The target is the anti-sigma factor antagonist of Sphingobacteriales bacterium UPWRP_1, possibly just one domain of it.

Target sequence: MEIYQSKMSDGILILSIAGDLDAGSSIEMDRVISEALKNKHYRIFIDCKMLNYISSAGLGVFISHKENVEEKDGSFVFYHMNEKVYNVFELLGLHNIFSIVSNEHDARKLMPYEKN

Starting binder: MSREERERNERLIRLLKKIIPYSRGKLREMEENEEGLTEEEKERIKELKEFLEFFEEMLREEESQ

Predicted complex (target, then binder):
């Protein structure tokens, strides 16, 4: 797994990830998210366009931070998810727990804070 | 353990307690079709079992805090 882009756009942290989010790379993802929360960036987009697979450890990173992010009126929004990755989320019911949309434009509609 | 850490721990426990029963129910549904399972379906069952084991261990660790 590689985070090949990390940028701020209109108060949103956008992380673009590629490859497989496995046990080893989950450490890096957790570090990046933890640093974002330390810097009060609670609105986080995960661009999955180049993400091939996500393991239990990878999901664990997002699960472990979900409520902290939402306590601060933020959220995770995932987009460009391929069918294999989406099926993992669906198998665990995470499609009902996390926001998953088609593209960044739709993700921004879920973040009405940008209308502020 | 700080107040913030306790609150974080409690929220994670509540979330895991939603995920795990859903996933167990899904596993039961998949296993009810024991005869005629394709190799793809068997692999999905194995994958779900691995996810469940991971999240169940995560819950045990959090509850031991």
């Amino acid at each position: 797994m590689e985070i090949y882009q990390s940028k701020m756009s209109d108060g949103i942290l956008i992380l673009s990830i590629a490859g497989d989010l496995d046990a080893g790379s989950s450490i890096e993802m957790d570090r990046v998210i933890s640093e974002a929360l330390k810097n009060k960036h609670y609105r986080i987009f995960i661009d999955c366009k180049m993400l091939n697979y996500i393991s239990s450890a990878g999901l664990g990173v997002f699960i472990s931070h979900k409520e902290n992010v939402e306590e601060k009126d933020g959220s995770f929004v995932f987009y460009h998810m391929n069918e294999k990755v989406y099926n993992v989320f669906e198998l665990l019911g995470l499609h009902n727990i996390f926001s998953i949309v088609s593209n960044e434009h739709d993700a921004r509609k879920l973040m009405p804070y940008e209308k502020n | 353990m700080s107040r913030e850490e306790r609150e974080r721990n409690e929220r994670l426990i509540r979330l895991l307690k939603k995920i795990i029963p859903y996933s167990r129910g899904k596993l039961r549904e998949m296993e009810e079709n024991e005869e005629g399972l394709t190799e793809e379906e068997k692999e999905r069952i194995k994958e779900l079992k691995e996810f469940l084991e991971f999240f169940e261990e995560m819950l045990r660790e959090e509850e031991s805090q």

The structures and binding effects that follow may be plausible, but all are computed and none is measured.

Up, down or flat: how do R11Q, S23N and F55W together affect predicted binding? The binder's R11 rests on target E67, hydrogen-bonds to N68 and forms a salt bridge with E71. Its S23 grazes target L91 and L92, and its F55 lies against S56, L59, I63 and L92. Down, steeply. The model finds no reliable placement for the binder. Glutamine cannot keep the salt bridge and tryptophan may be too bulky, but the causes cannot be separated.

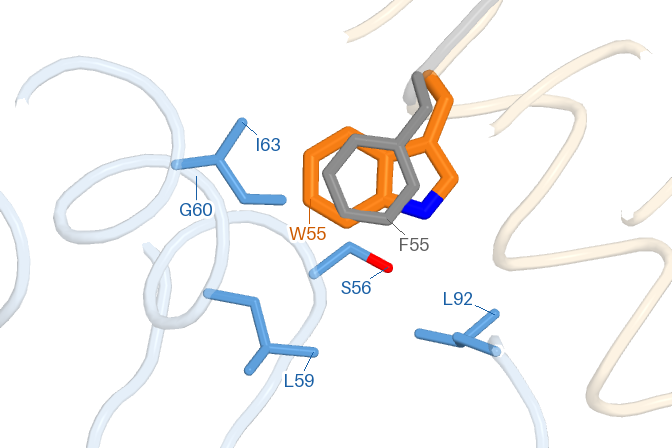
F55W beside target S56, L59, I63 and L92, with the old side chain gray, the new one orange and target residues blue. Each close-up shows one of several predicted models, with close polar atoms joined by dashes; some don't hold up in repeat predictions, and the text doesn't count them.

May I ask whether L16F, at a binder leucine that only brushes target I63, is bad news for predicted binding? Yes, it is. The ring does settle against I63, but binder L15 loses target K66. The extra bulk may nudge the first helix out of position.

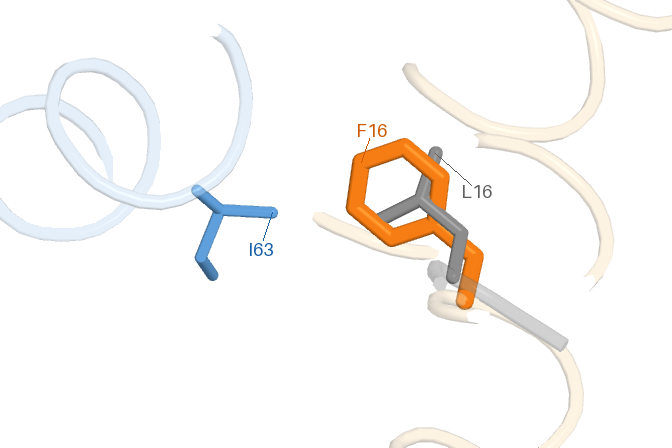
L16F beside target I63.

Do you think L12E, R44L and M58F push predicted affinity up or down? Binder L12 sits on target I63 and S64, while R44 and M58 skim target L91 and G60 respectively. Down, a long way. Binder L44 gains target N87 and L91, but E12 keeps only S64, F58 finds no lasting partner, and F55 loses L59 and L92. A charge beside the hydrophobic I63 is one plausible cost.

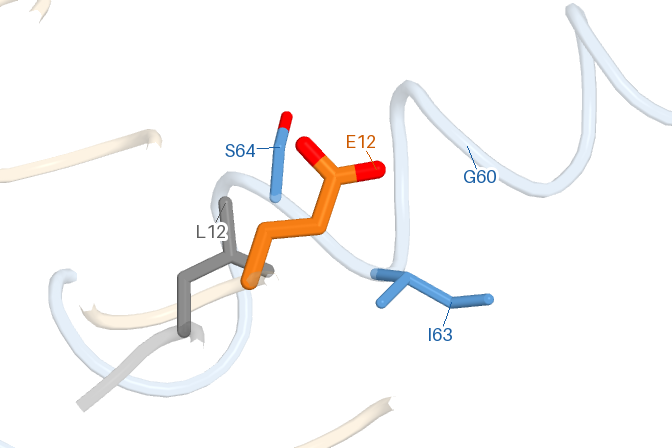
L12E beside target G60, I63 and S64.

Up, down or flat: what does L12F do to modelled binding, with a ring replacing the leucine on target I63 and S64? Down. Phenylalanine keeps both partners, yet binder F55 loses target L59. A larger residue here may disturb how the neighboring helix sits.

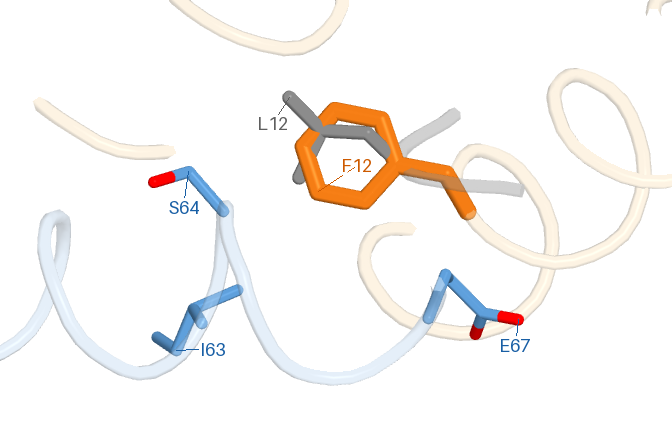
L12F beside target I63, S64 and E67.

Is K26I bad news for expected binding, given that this binder lysine lies against target L91? Yes, it is bad news. Isoleucine hardly reaches L91. Although it is more hydrophobic, it probably lacks the length and flexibility that carry lysine across the gap.

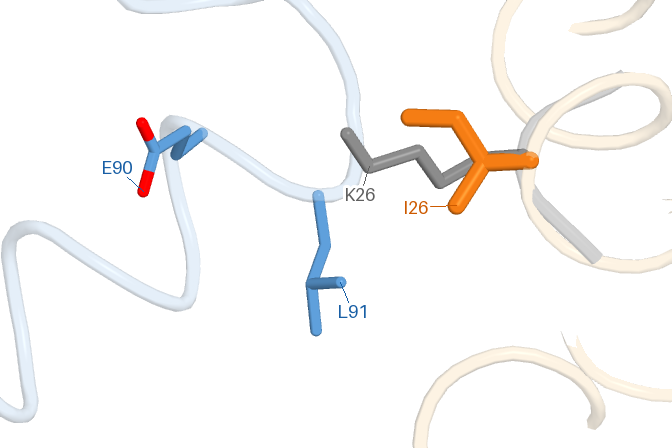
K26I beside target E90 and L91.

Which way would you say L15I and E47F move predicted affinity? Binder L15 contacts target I63, K66 and I97, and binder E47 hydrogen-bonds to target Y53. Down. F47 trades that bond for contact with target V88 and L92, while I15 lets go of I97. Binder L12 also loses I63, and F55 loses L92, so the new packing may come at the expense of the old.

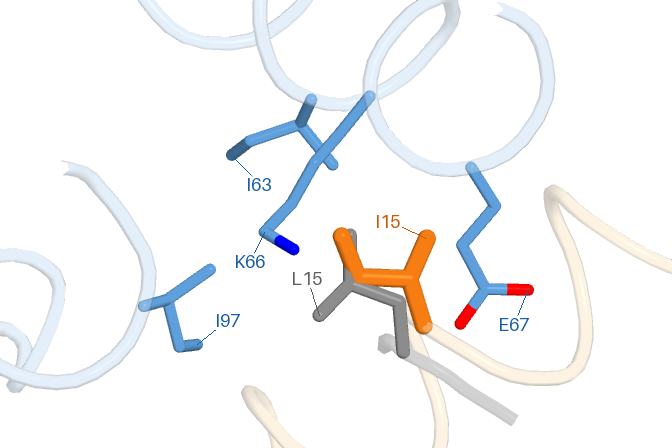
L15I beside target I63, K66, E67 and I97.

Up, down or flat: how does predicted binding respond to L37A with F51H? L37, in the binder's loop, has no lasting target contact, whereas F51 in its second helix touches target S55, S56, L59, V88 and L92. Up, and both substitutions enter the parent sequence. H51 keeps V88 and L92 and hydrogen-bonds to S56, though binder E47 loses its bond to Y53. A polar ring may suit this border between serines and hydrophobic residues. A37 still makes no steady contact, but a contribution from it cannot be excluded.

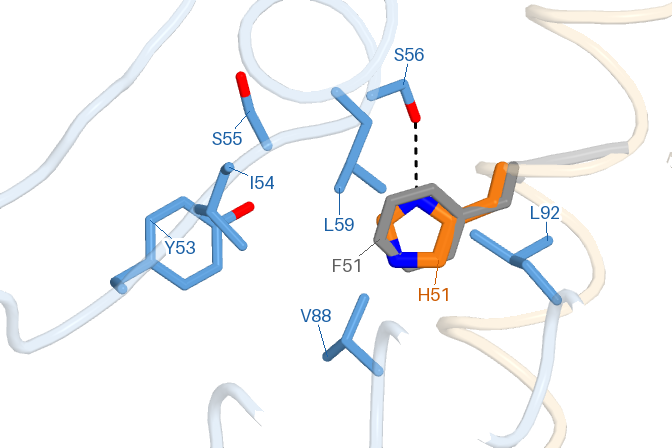
F51H beside target S55, S56, L59, V88 and L92.

Would you call R8L, I19V and Y22R bad news for modelled binding? Binder R8 touches target N68, I19 rests on I63, L94 and I97, and Y22 covers L92 and G93. Yes, very bad news. L8 keeps N68, but V19 only grazes the target, R22 retains just G93, and binder R11 loses its hydrogen bond to N68. Thinner cover over the target's hydrophobic patch is a likely cause.

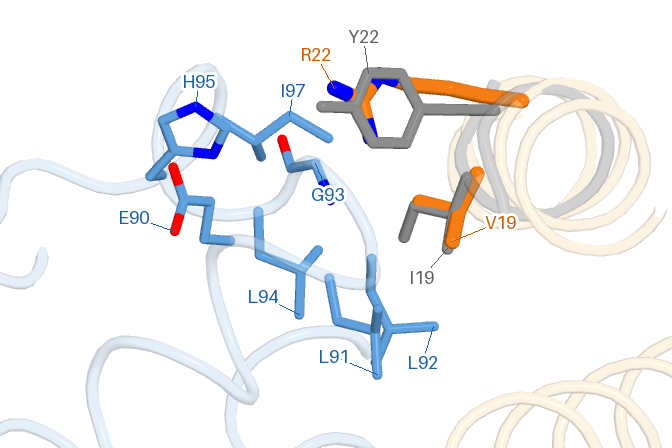
Y22R and I19V beside target L92, G93, L94 and I97.

In your opinion, does L12A, which shortens the binder leucine on target I63 and S64, raise or lower predicted affinity? It lowers it. Alanine reaches only S64, while binder R8 loses target N68 and K26 loses L91. With phenylalanine also faring worse, leucine seems about the size this site accommodates.

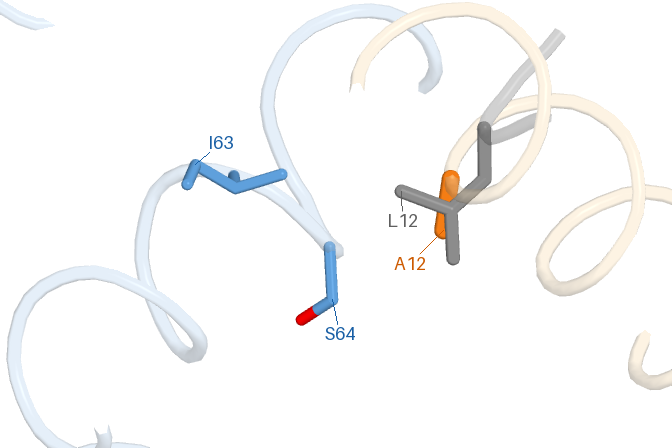
L12A beside target I63 and S64.

Up, down or flat: what does R8E, reversing the charge of a binder residue on target N68, do to computed binding? Up, so E8 joins the parent sequence. It still touches N68, and binder L15 gains target E67. These contacts do little to explain the gain. Glutamate near the start of a helix often stabilizes it, which may help here.

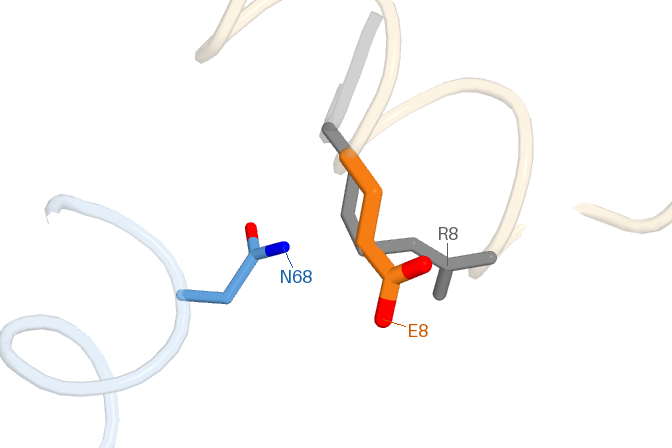
R8E beside target N68.

Are S23N, E29R and E50P bad news for predicted binding? Binder S23 lightly touches target L91 and L92, E29 has no steady partner, and E50 skims target S56. No, they are good news, and all three are carried forward. N23 rests on L92 and hydrogen-bonds to its backbone, while R29 and P50 add no direct contact. Binder K26 now bonds to the backbone of target L91, R44 forms a salt bridge with E90, and M58 reaches S64, although M30 loses L91 and F55 loses S56.

The new polar links may anchor this end of the interface, but no single substitution can claim the credit. S23N also appears in the first trial, so its companions evidently matter.

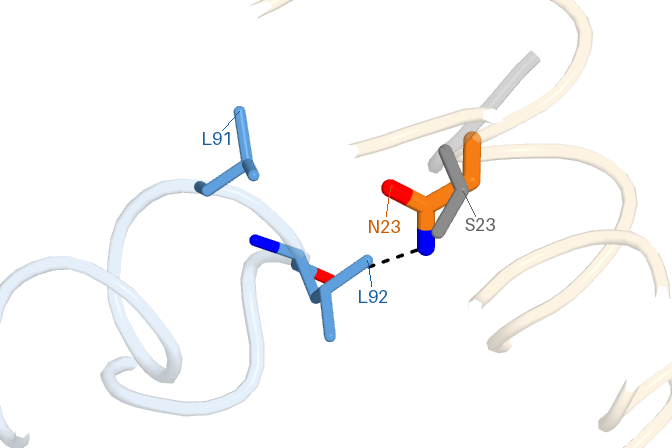
S23N beside target L91 and L92.

Where do you expect R14P and L48Q to send modelled affinity? Binder R14 just brushes target E67, and binder L48 leans on target L91. Sharply down. No trustworthy bound arrangement emerges. Proline could break the first helix, and glutamine puts a polar group against a leucine, so either or both may be responsible.

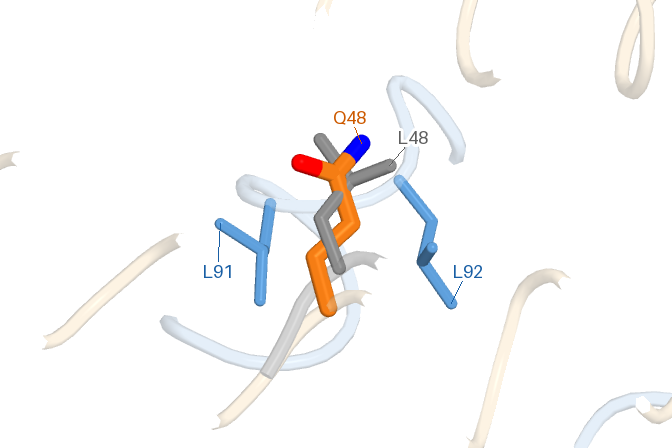
L48Q beside target L91 and L92.

Up, down or flat: how do R11W, L48V and F55S change predicted binding? Binder R11 touches target E67 and E71 and hydrogen-bonds to N68, L48 meets L91, and F55 covers L59, I63 and L92. Far down. The model cannot place this binder with confidence. Serine gives up a large hydrophobic surface, valine shortens the reach toward L91, and tryptophan removes a positive charge beside two glutamates. Any of these could contribute.

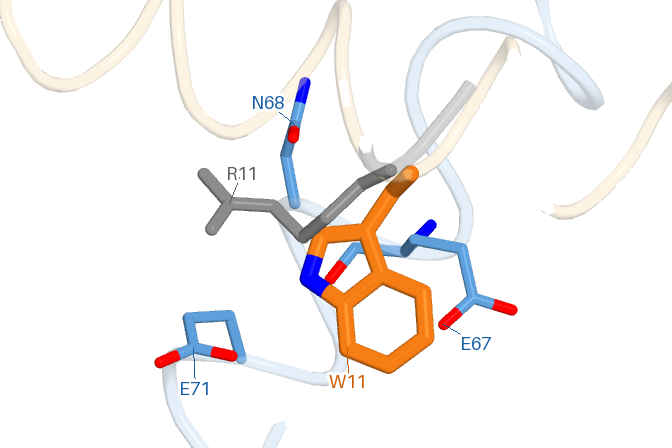
R11W beside target E67, N68 and E71, with the variant laid onto the parent's pose.

Tell me, is P50A bad news for expected binding, when this binder proline scarcely meets target S56? No, it is neither good nor bad, and the parent sequence keeps P50. Alanine is just as peripheral, and binder Y22 loses target L92 without evident cost. Proline itself therefore seems unnecessary for the earlier gain.

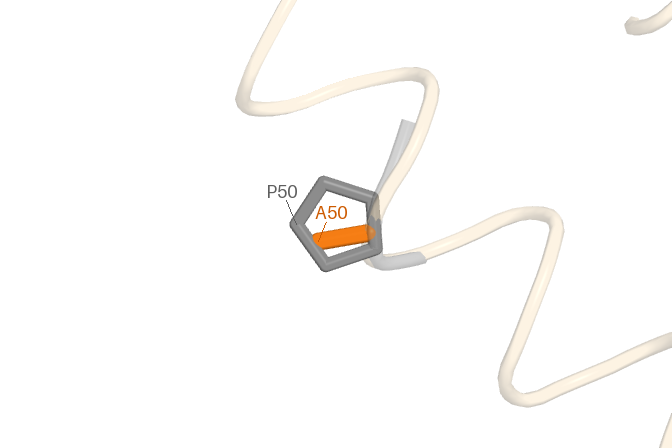
P50A, with no target residue close enough to be drawn.

What is your view: do R11H and L48I push predicted affinity up or down? Binder R11 engages target E67, N68 and E71, and binder L48 rests on target L91. Down, by a wide margin. Both replacements keep those partners, and binder R14 gains a salt bridge with E67. However, binder E7 now lies near the like-charged target E71, L15 loses E67, and M58 loses S64. Mostly neutral histidine may offset the acidic patch poorly, though isoleucine's different shape could matter too.

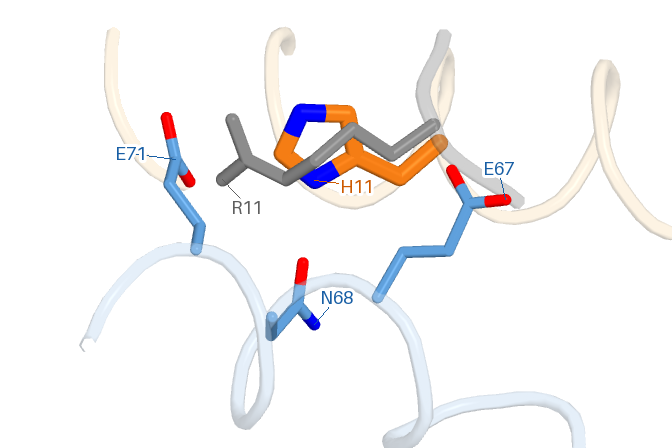
R11H beside target E67, N68 and E71.

Up, down or flat: how does L16M, at the binder leucine that grazes target I63, affect computed binding? Down. Methionine gets no firmer hold on I63. Binder F55 regains target S56, but L15 loses I63 and Y22 loses L92. Since phenylalanine also sets the design back, leucine here may serve mainly to position its neighbors.

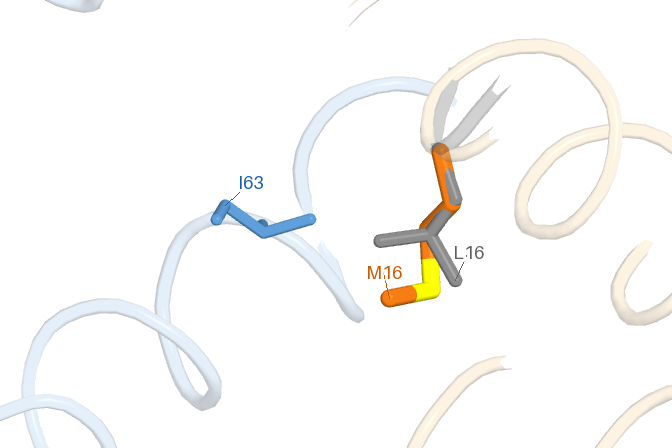
L16M beside target I63.

May I ask whether K26Y, E47Q and L48M are bad news for predicted binding? Binder K26 hydrogen-bonds to the backbone of target E90 and L91, and binder E47 and L48 both lie against L91. Yes, they are. M48 holds on to L91, but Q47 only brushes it, Y26 has no steady partner, and binder Y22 loses target L92 and G93. Losing lysine's backbone bonds is a plausible cause, in keeping with the setback from K26I alone.

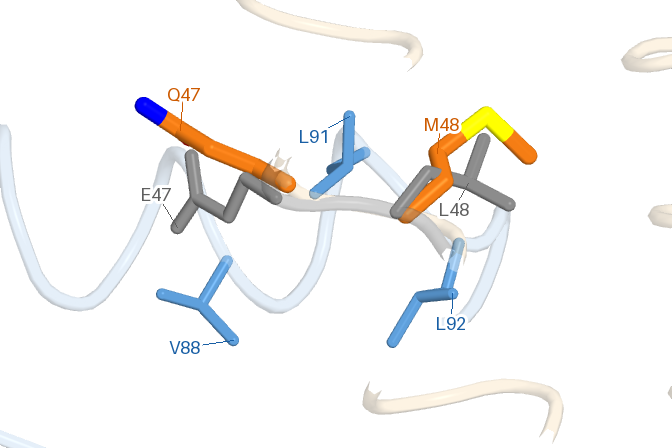
L48M and E47Q beside target V88, L91 and L92.

The best design overall is thus the parent sequence carrying R8E, S23N, E29R, L37A, E50P and F51H. It is predicted to bind far better than the starting binder, with a confidently modelled interface.

Final binder: MSREEREENERLIRLLKKIIPYNRGKLRRMEENEEGATEEEKERIKELKPHLEFFEEMLREEESQ

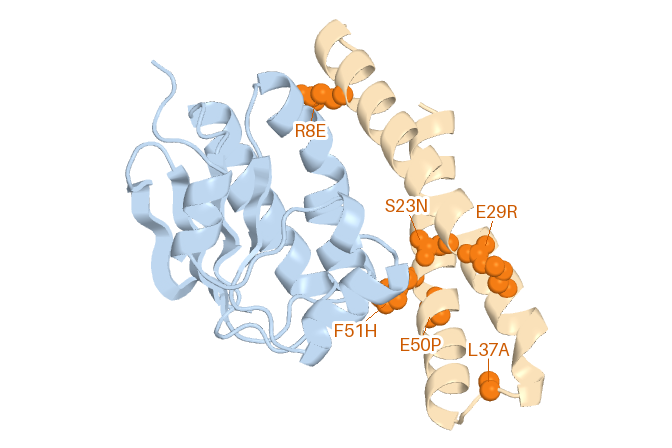
The whole final complex, with the target pale blue, the binder pale orange and side chains that differ from the start shown as orange spheres.

What, then, does this target want? The predictions favor closely fitted hydrophobic cover over its L59, I63, L91, L92, L94 and I97, supplied by binder L12, L15, I19, Y22, L48 and F55, with F54 and M58 alongside. Leucine is preferred to the tested alternatives at binder positions 12 and 16. Support for the others is less direct, since they change only in combination or not at all.

Around that core, the predictions favor polar side chains that reach specific partners: binder H51 to target S56, N23 and K26 to the backbone from E90 to L92, R44 to E90, and R11 to N68 between the acidic E67 and E71. Glutamate is preferred to arginine at binder position 8, while position 50 accepts proline or alanine. The modelled results argue against adding bulk merely to gain a contact, shrinking the core residues or making them polar, and giving up the long, positively charged side chains of binder R11 and K26.